The target is the phosphatidylglycerol/phosphatidylinositol transfer protein from Rhizophagus.

Target sequence: MPYRISNIITVSIQPDPPLANQPAIFTISGTLKTGVITTGSKLVIFVLDNNGNTLGEALTDDICSFPGMTCPANYFSLIRKVQILNLPATYSFVVQILDASGKTLGCSLGTVTGTN

Starting nanobody, numbered sequentially along the chain: QVQLQESGGGLVQAGGSLRLSCAASGSISSALATGWYRQAPGKEREFVAAIFIRGSTNYADSVKGRFTISRDNAKNTVYLQMNSLKPEDTAVYYCAVLPLTRDRKRYWGQGTQVTVSS

Predicted starting complex, target first:
Amino acid sequence: MPYRISNIITVSIQPDPPLANQPAIFTISGTLKTGVITTGSKLVIFVLDNNGNTLGEALTDDICSFPGMTCPANYFSLIRKVQILNLPATYSFVVQILDASGKTLGCSLGTVTGTN
Amino acid sequence: QVQLQESGGGLVQAGGSLRLSCAASGSISSALATGWYRQAPGKEREFVAAIFIRGSTNYADSVKGRFTISRDNAKNTVYLQMNSLKPEDTAVYYCAVLPLTRDRKRYWGQGTQVTVSS
């Protein structure tokens, strides 16, 4: 039995990779094959260190409050400015889309490796 | 929610091998990261290895080249193959899972003892 999240989300980050202690622009988009974006649906962005520990607090936003969103929707197109402080040399961004009940509709993880 | 069961620990001579298993049960469908940690008596729990949702891996320097983490998604099981074991690998080994849930809390197994005799 598959237990994978079926929806694909696209994440573009500028600059890529993000510069330490400076903001980056996350552009997050997709069209749901399953599920729906409704009032209470959330965008969540957080960071993992290379050992899988969460770093800092997650950024959580109501998707339906983003400019250009009209809910309910099976699509999303979100632009979010993100600033992450005290990043280690290697870390991963996690971008999640949750429905109103907190079920994960989609997830993207990107790993950044730096030289200090 | 998530229940983790480690197995495969035991006593082994230096140079030997063991394979640890971490089976997850409950309503987990995906994990952002699954890892192994270990704690020797009188020491802090330390990272050993992790596998992330897209398949990338990370290892502590002390085990690189000797240990391999892998995942069987059909069985909801993560493995740690431990080769060329040394007495300093003696510890209780713990599985940890960071699931794709809204609480973003890491769940831990009960641990399995690995003892490497010289």

All structures and outcomes below are computed predictions, not measurements.

## Trial 1: L100P

L100P, in the binder's CDR3, made predicted binding much stronger. Leucine had rested against target I5, Q96 and C107, with a backbone hydrogen bond to T104. Proline kept I5, C107 and that bond, added a backbone bond to Q96, and joined binder P99 in touching target Y3. Its ring may hold the loop in a shape suited to backbone pairing. This became the running best.

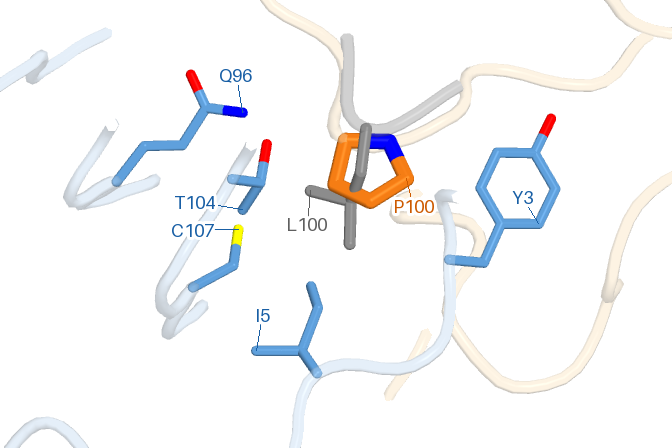
L100P near target Y3, I5, Q96, T104 and C107, with the old side chain gray, the new one orange and target residues blue. Here and below, any dashes link polar atoms that lie close in one sampled model; the text counts only contacts that most of the models share.

## Trial 2: N58L

With N58L in CDR2, predicted binding was much weaker. Asparagine had hydrogen-bonded to target N50 and N51, including the N50 backbone. Leucine is similar in size but cannot make those side-chain bonds, which may be why no reliable binding orientation emerged.

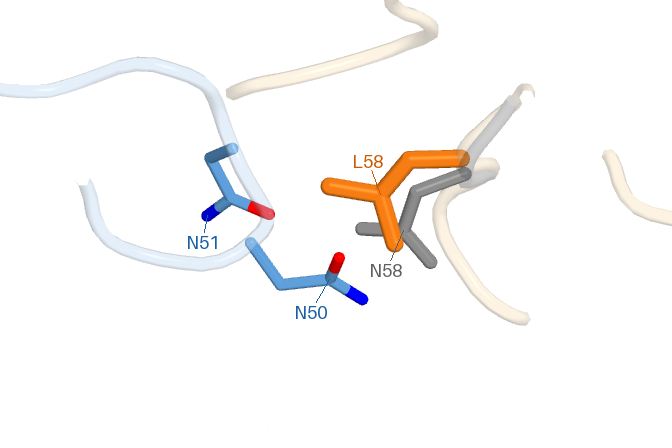
N58L beside target N50 and N51, with the variant laid onto the earlier pose.

## Trial 3: T101G

Predicted binding grew stronger with T101G in CDR3. Threonine had only grazed the target, whereas glycine made backbone hydrogen bonds to target Q96 and T104, perhaps because removing the side chain let the loop settle closer. Binder F52 also reached target L109, while binder S30, P99 and P100 let go of target Y3. G101 joined P100 in the running best.

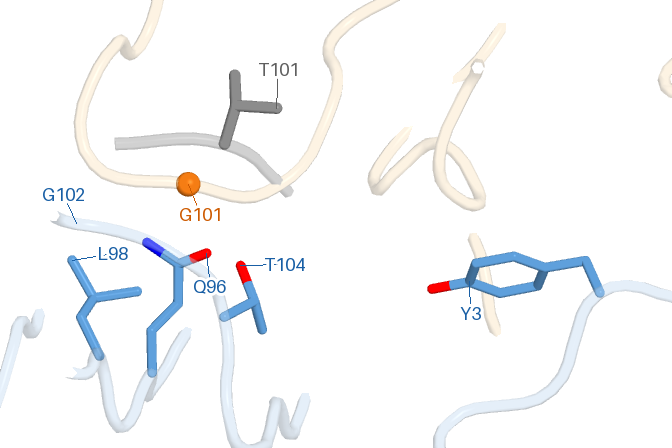
T101G among target Y3, Q96, L98, G102 and T104.

## Trial 4: A50S

A50S in CDR2 left predicted binding far weaker. Alanine had lightly brushed target N51, and serine hydrogen-bonded to the target's N50 backbone. However, binder F52 lost its packing against target L48 and N50, and binder Y37 lost a bond to target N53. The new bond seems to have come at its neighbors' expense.

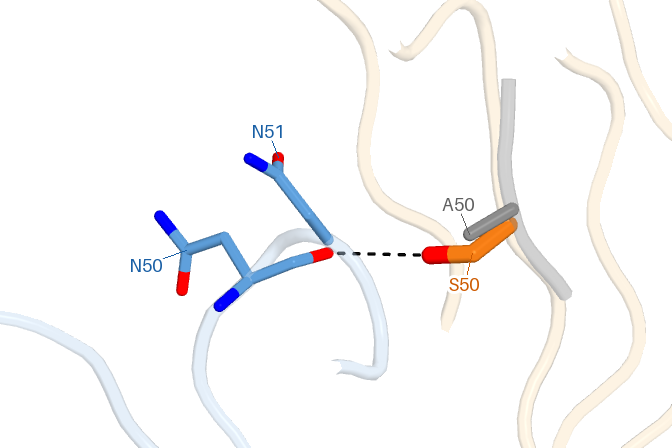
A50S next to target N50 and N51.

## Trial 5: S30T

S30T in CDR1 left predicted binding essentially unchanged. Serine had no consistent partner, while threonine, with its extra methyl group, touched target R4 and I5. Binder R54 also bonded to the target's L109 backbone. These additions apparently mattered little, and S30 stayed.

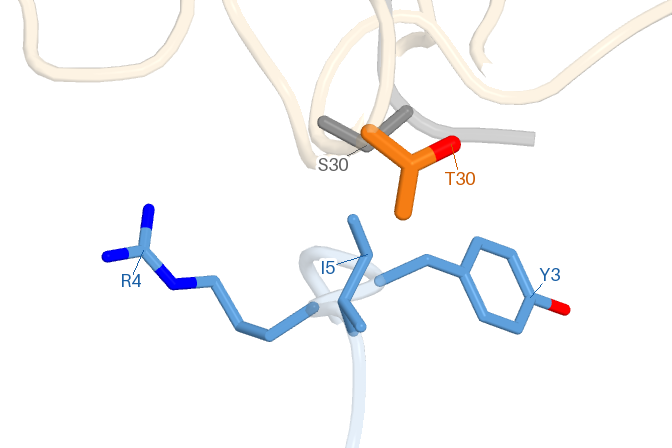
S30T near target Y3, R4 and I5.

## Trial 6: R54N

The CDR2 mutation R54N gave stronger predicted binding. The long arginine had hardly met target L109. Asparagine lay against it and hydrogen-bonded to target T111, as did binder S56, though binder Y37 lost its bond to target N53. A short polar side chain appears to suit this strand, and N54 was carried forward.

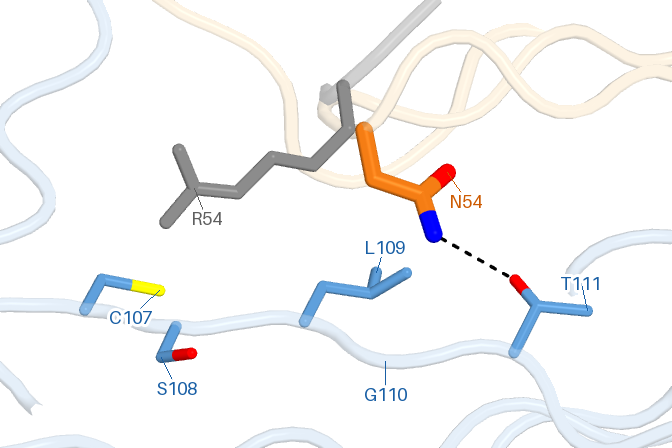
R54N along target residues C107 to T111.

## Trial 7: L32F

Predicted binding became much weaker with L32F in CDR1. Leucine had touched target V94, and phenylalanine extended that contact to F46 and C107. Meanwhile, binder N54 and S56 lost their bonds to target T111, and binder N58 its bond to target N51. The bulkier ring may have nudged CDR2 out of place.

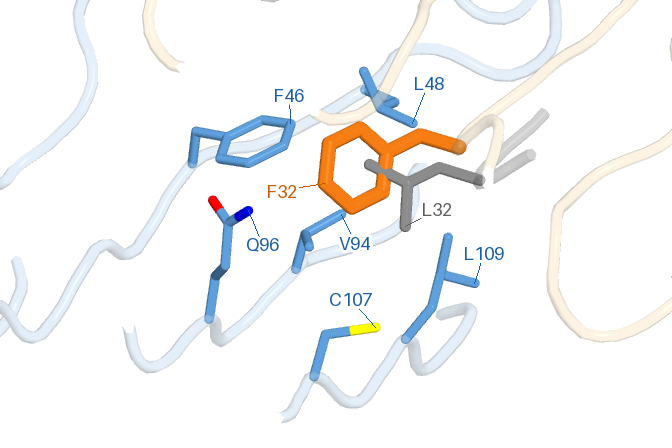
L32F facing target F46, L48, V94, Q96, C107 and L109.

## Trial 8: G101Q+R104M

Together, G101Q+R104M in CDR3 made predicted binding far weaker. Glycine had made a backbone bond to target Q96, and arginine had lain against target F46 and A58. The variant could not be placed on the target with confidence, and the effects of the two mutations cannot be separated.

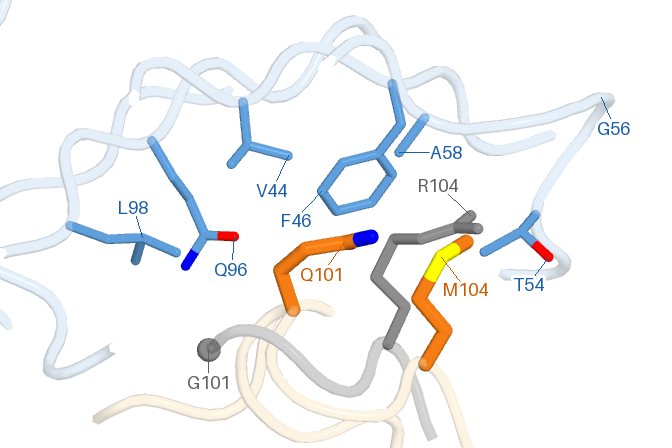
G101Q+R104M with target V44, F46, T54, A58, Q96 and L98.

## Trial 9: R106S

R106S in CDR3 produced much weaker predicted binding. Arginine had hydrogen-bonded to target N53, and with serine no dependable complex formed in the prediction. Serine is probably too short to reach that partner, and it also removes a positive charge.

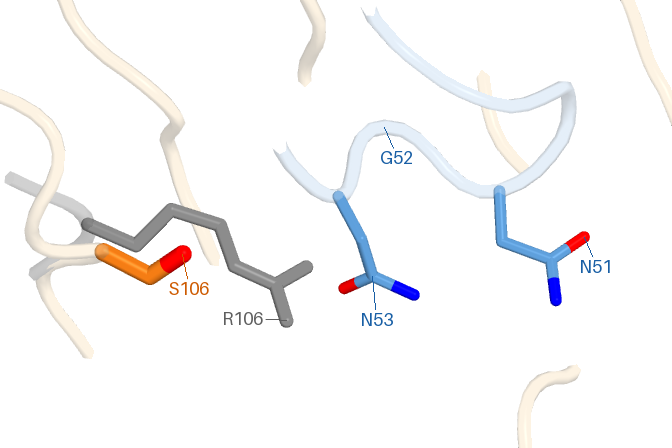
R106S near target N51, G52 and N53, with the variant laid onto the earlier pose.

## Trial 10: P100L

P100L restored the original leucine, and predicted binding was far weaker. In the running best, proline only skimmed target Q96 and T104, while leucine sat against T104 and C107. The contacts alone do not explain the loss, but it fits the idea that proline matters for loop shape.

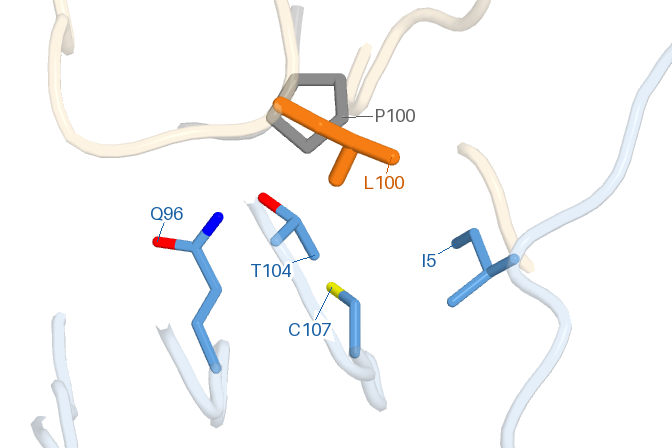
P100L among target I5, Q96, T104 and C107.

## Trial 11: F52Y

Predicted binding turned much weaker with F52Y in CDR2. Phenylalanine had nestled against target L48, N50, G52 and L109. Tyrosine kept most of this, trading packing on N50 for a hydrogen bond to its backbone, but binder N58 lost its bond to target N51. As with A50S, a new hydroxyl reaching the N50 backbone may have disturbed a better arrangement.

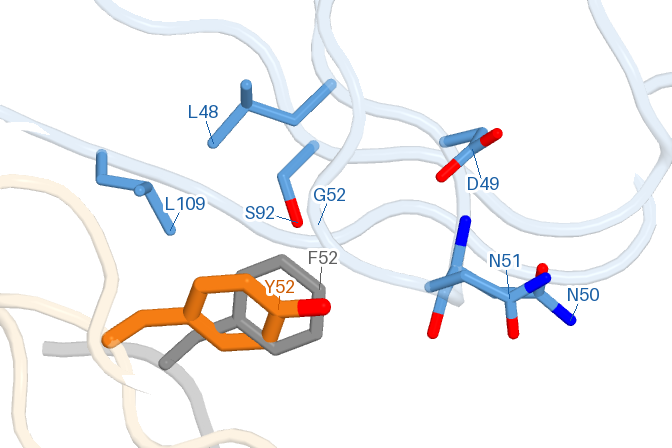
F52Y beside target residues L48 to G52, S92 and L109.

## Trial 12: T34E+A50Q

T34E+A50Q, in CDR1 and CDR2, resulted in far weaker predicted binding. Neither threonine nor glutamate at 34 engaged the target consistently, and glutamine at 50 touched target N51 as alanine had. New contacts appeared with target Y3, G52 and G102, so the contacts offer no clear cause, and neither mutation can be singled out.

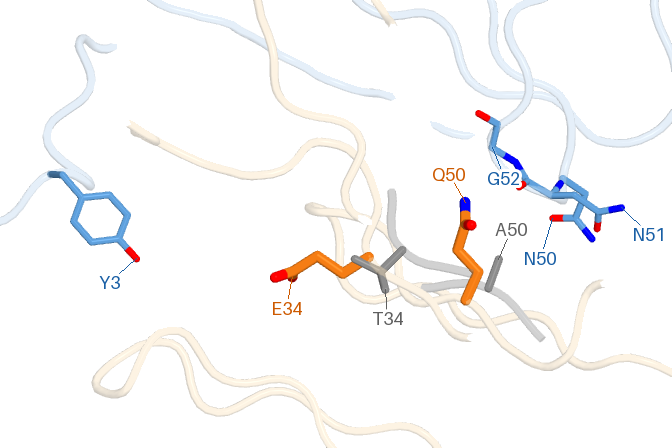
T34E+A50Q with target Y3, N50, N51 and G52.

## Trial 13: G101D

G101D on its own made predicted binding much weaker. Glycine's backbone bond to target Q96 disappeared, and aspartate only brushed target T104. Binder P100 picked up backbone bonds to Q96 and T104, evidently without compensating. Since threonine had also fared worse than glycine, this spot may favor having no side chain.

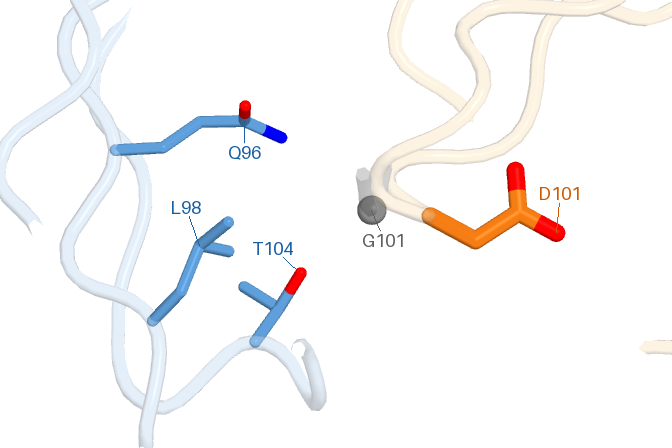
G101D near target Q96, L98 and T104.

## Trial 14: N54V

With N54V, predicted binding was far weaker. Asparagine had touched target L109 and bonded to T111, but valine made only slight contact with L105 as the nanobody shifted position. Binder S56 also lost target T111, while binder L32 and F52 left target V94 and L48. The asparagine's bond may help anchor the whole orientation.

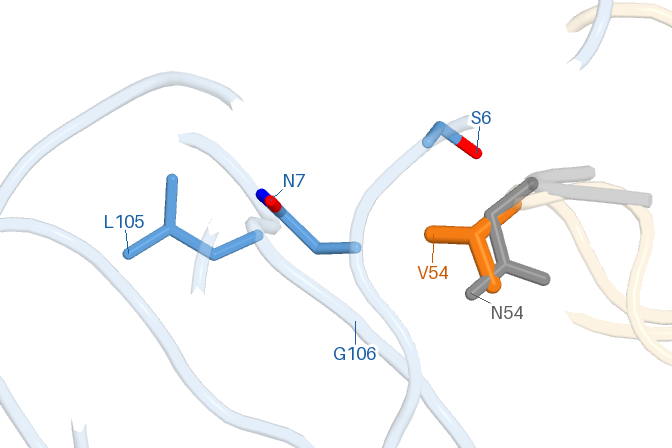
N54V near target S6, N7, L105 and G106, with the old binder laid onto the new pose.

## Trial 15: N58R

N58R led to weaker predicted binding. Arginine still bonded to target N50 and reached T111, but gave up asparagine's bonds to N51 and the N50 backbone. Binder N54 and S56 lost their own bonds to target T111. Keeping some polar contact may explain why arginine cost less than leucine had.

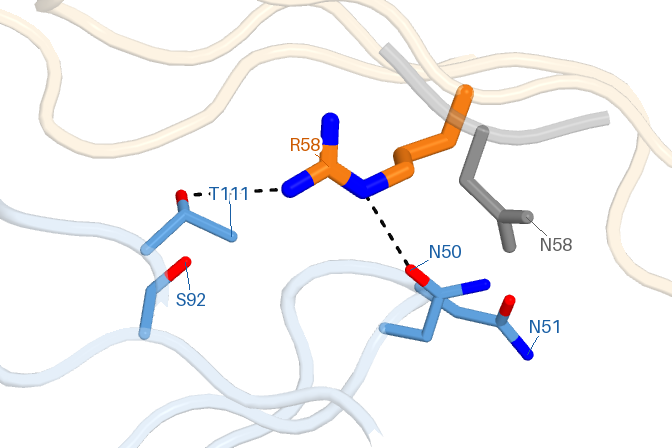
N58R among target N50, N51, S92 and T111.

## Trial 16: I53L+R106K

Predicted binding was stronger with I53L+R106K. In CDR2, isoleucine had touched target I5 and L109, and leucine swapped I5 for C107. In CDR3, lysine preserved arginine's positive charge and its bond to target N53. Neither mutation was tried alone, so the gain belongs to the pair, and both were kept.

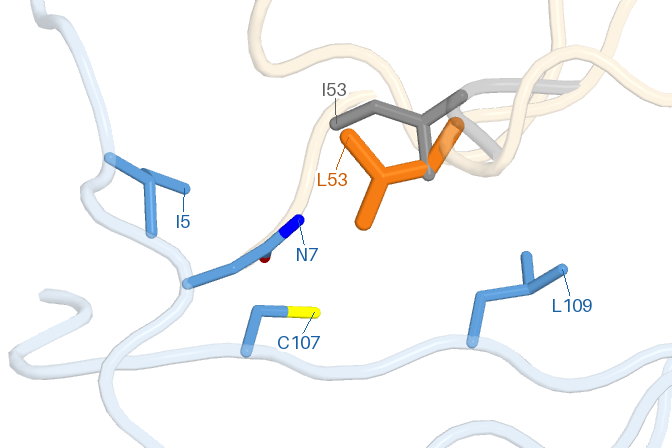
I53L beside target I5, N7, C107 and L109.

## What this target wants

The best design overall carried I53L+R54N+L100P+T101G+R106K. It had a confidently modelled interface and much stronger predicted binding than the starting nanobody.

Final sequence: QVQLQESGGGLVQAGGSLRLSCAASGSISSALATGWYRQAPGKEREFVAAIFLNGSTNYADSVKGRFTISRDNAKNTVYLQMNSLKPEDTAVYYCAVLPPGRDRKKYWGQGTQVTVSS

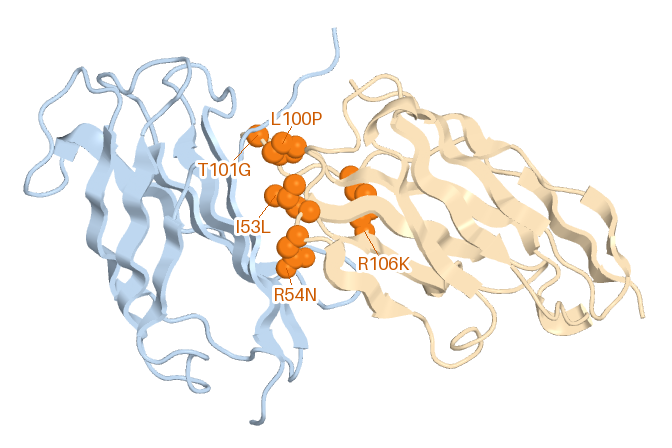
The final complex, with the target pale blue, the binder pale orange and the changed side chains as orange spheres.

The predictions favor well-fitted nonpolar side chains over the target's hydrophobic strand surface. Binder L32 covers target F46 and V94, binder F52 and L98 meet target L48, and binder L53 lies against target C107 and L109.

Around that patch, they favor specific polar partners. Asparagine at binder 58 pairs with target N50 and N51, and binder N54 and S56 bond to target T111. A long, positively charged side chain at binder 106 reaches target N53. In CDR3, proline at 100 and glycine at 101 suit backbone bonding to target Q96 and T104.

On the binder, the predictions argue against extra bulk at 32, added hydroxyls at 50 or 52, nonpolar replacements or arginine at 54 or 58, a side chain at 101 and a short residue at 106. New contacts often came with weaker predicted binding when they displaced existing ones.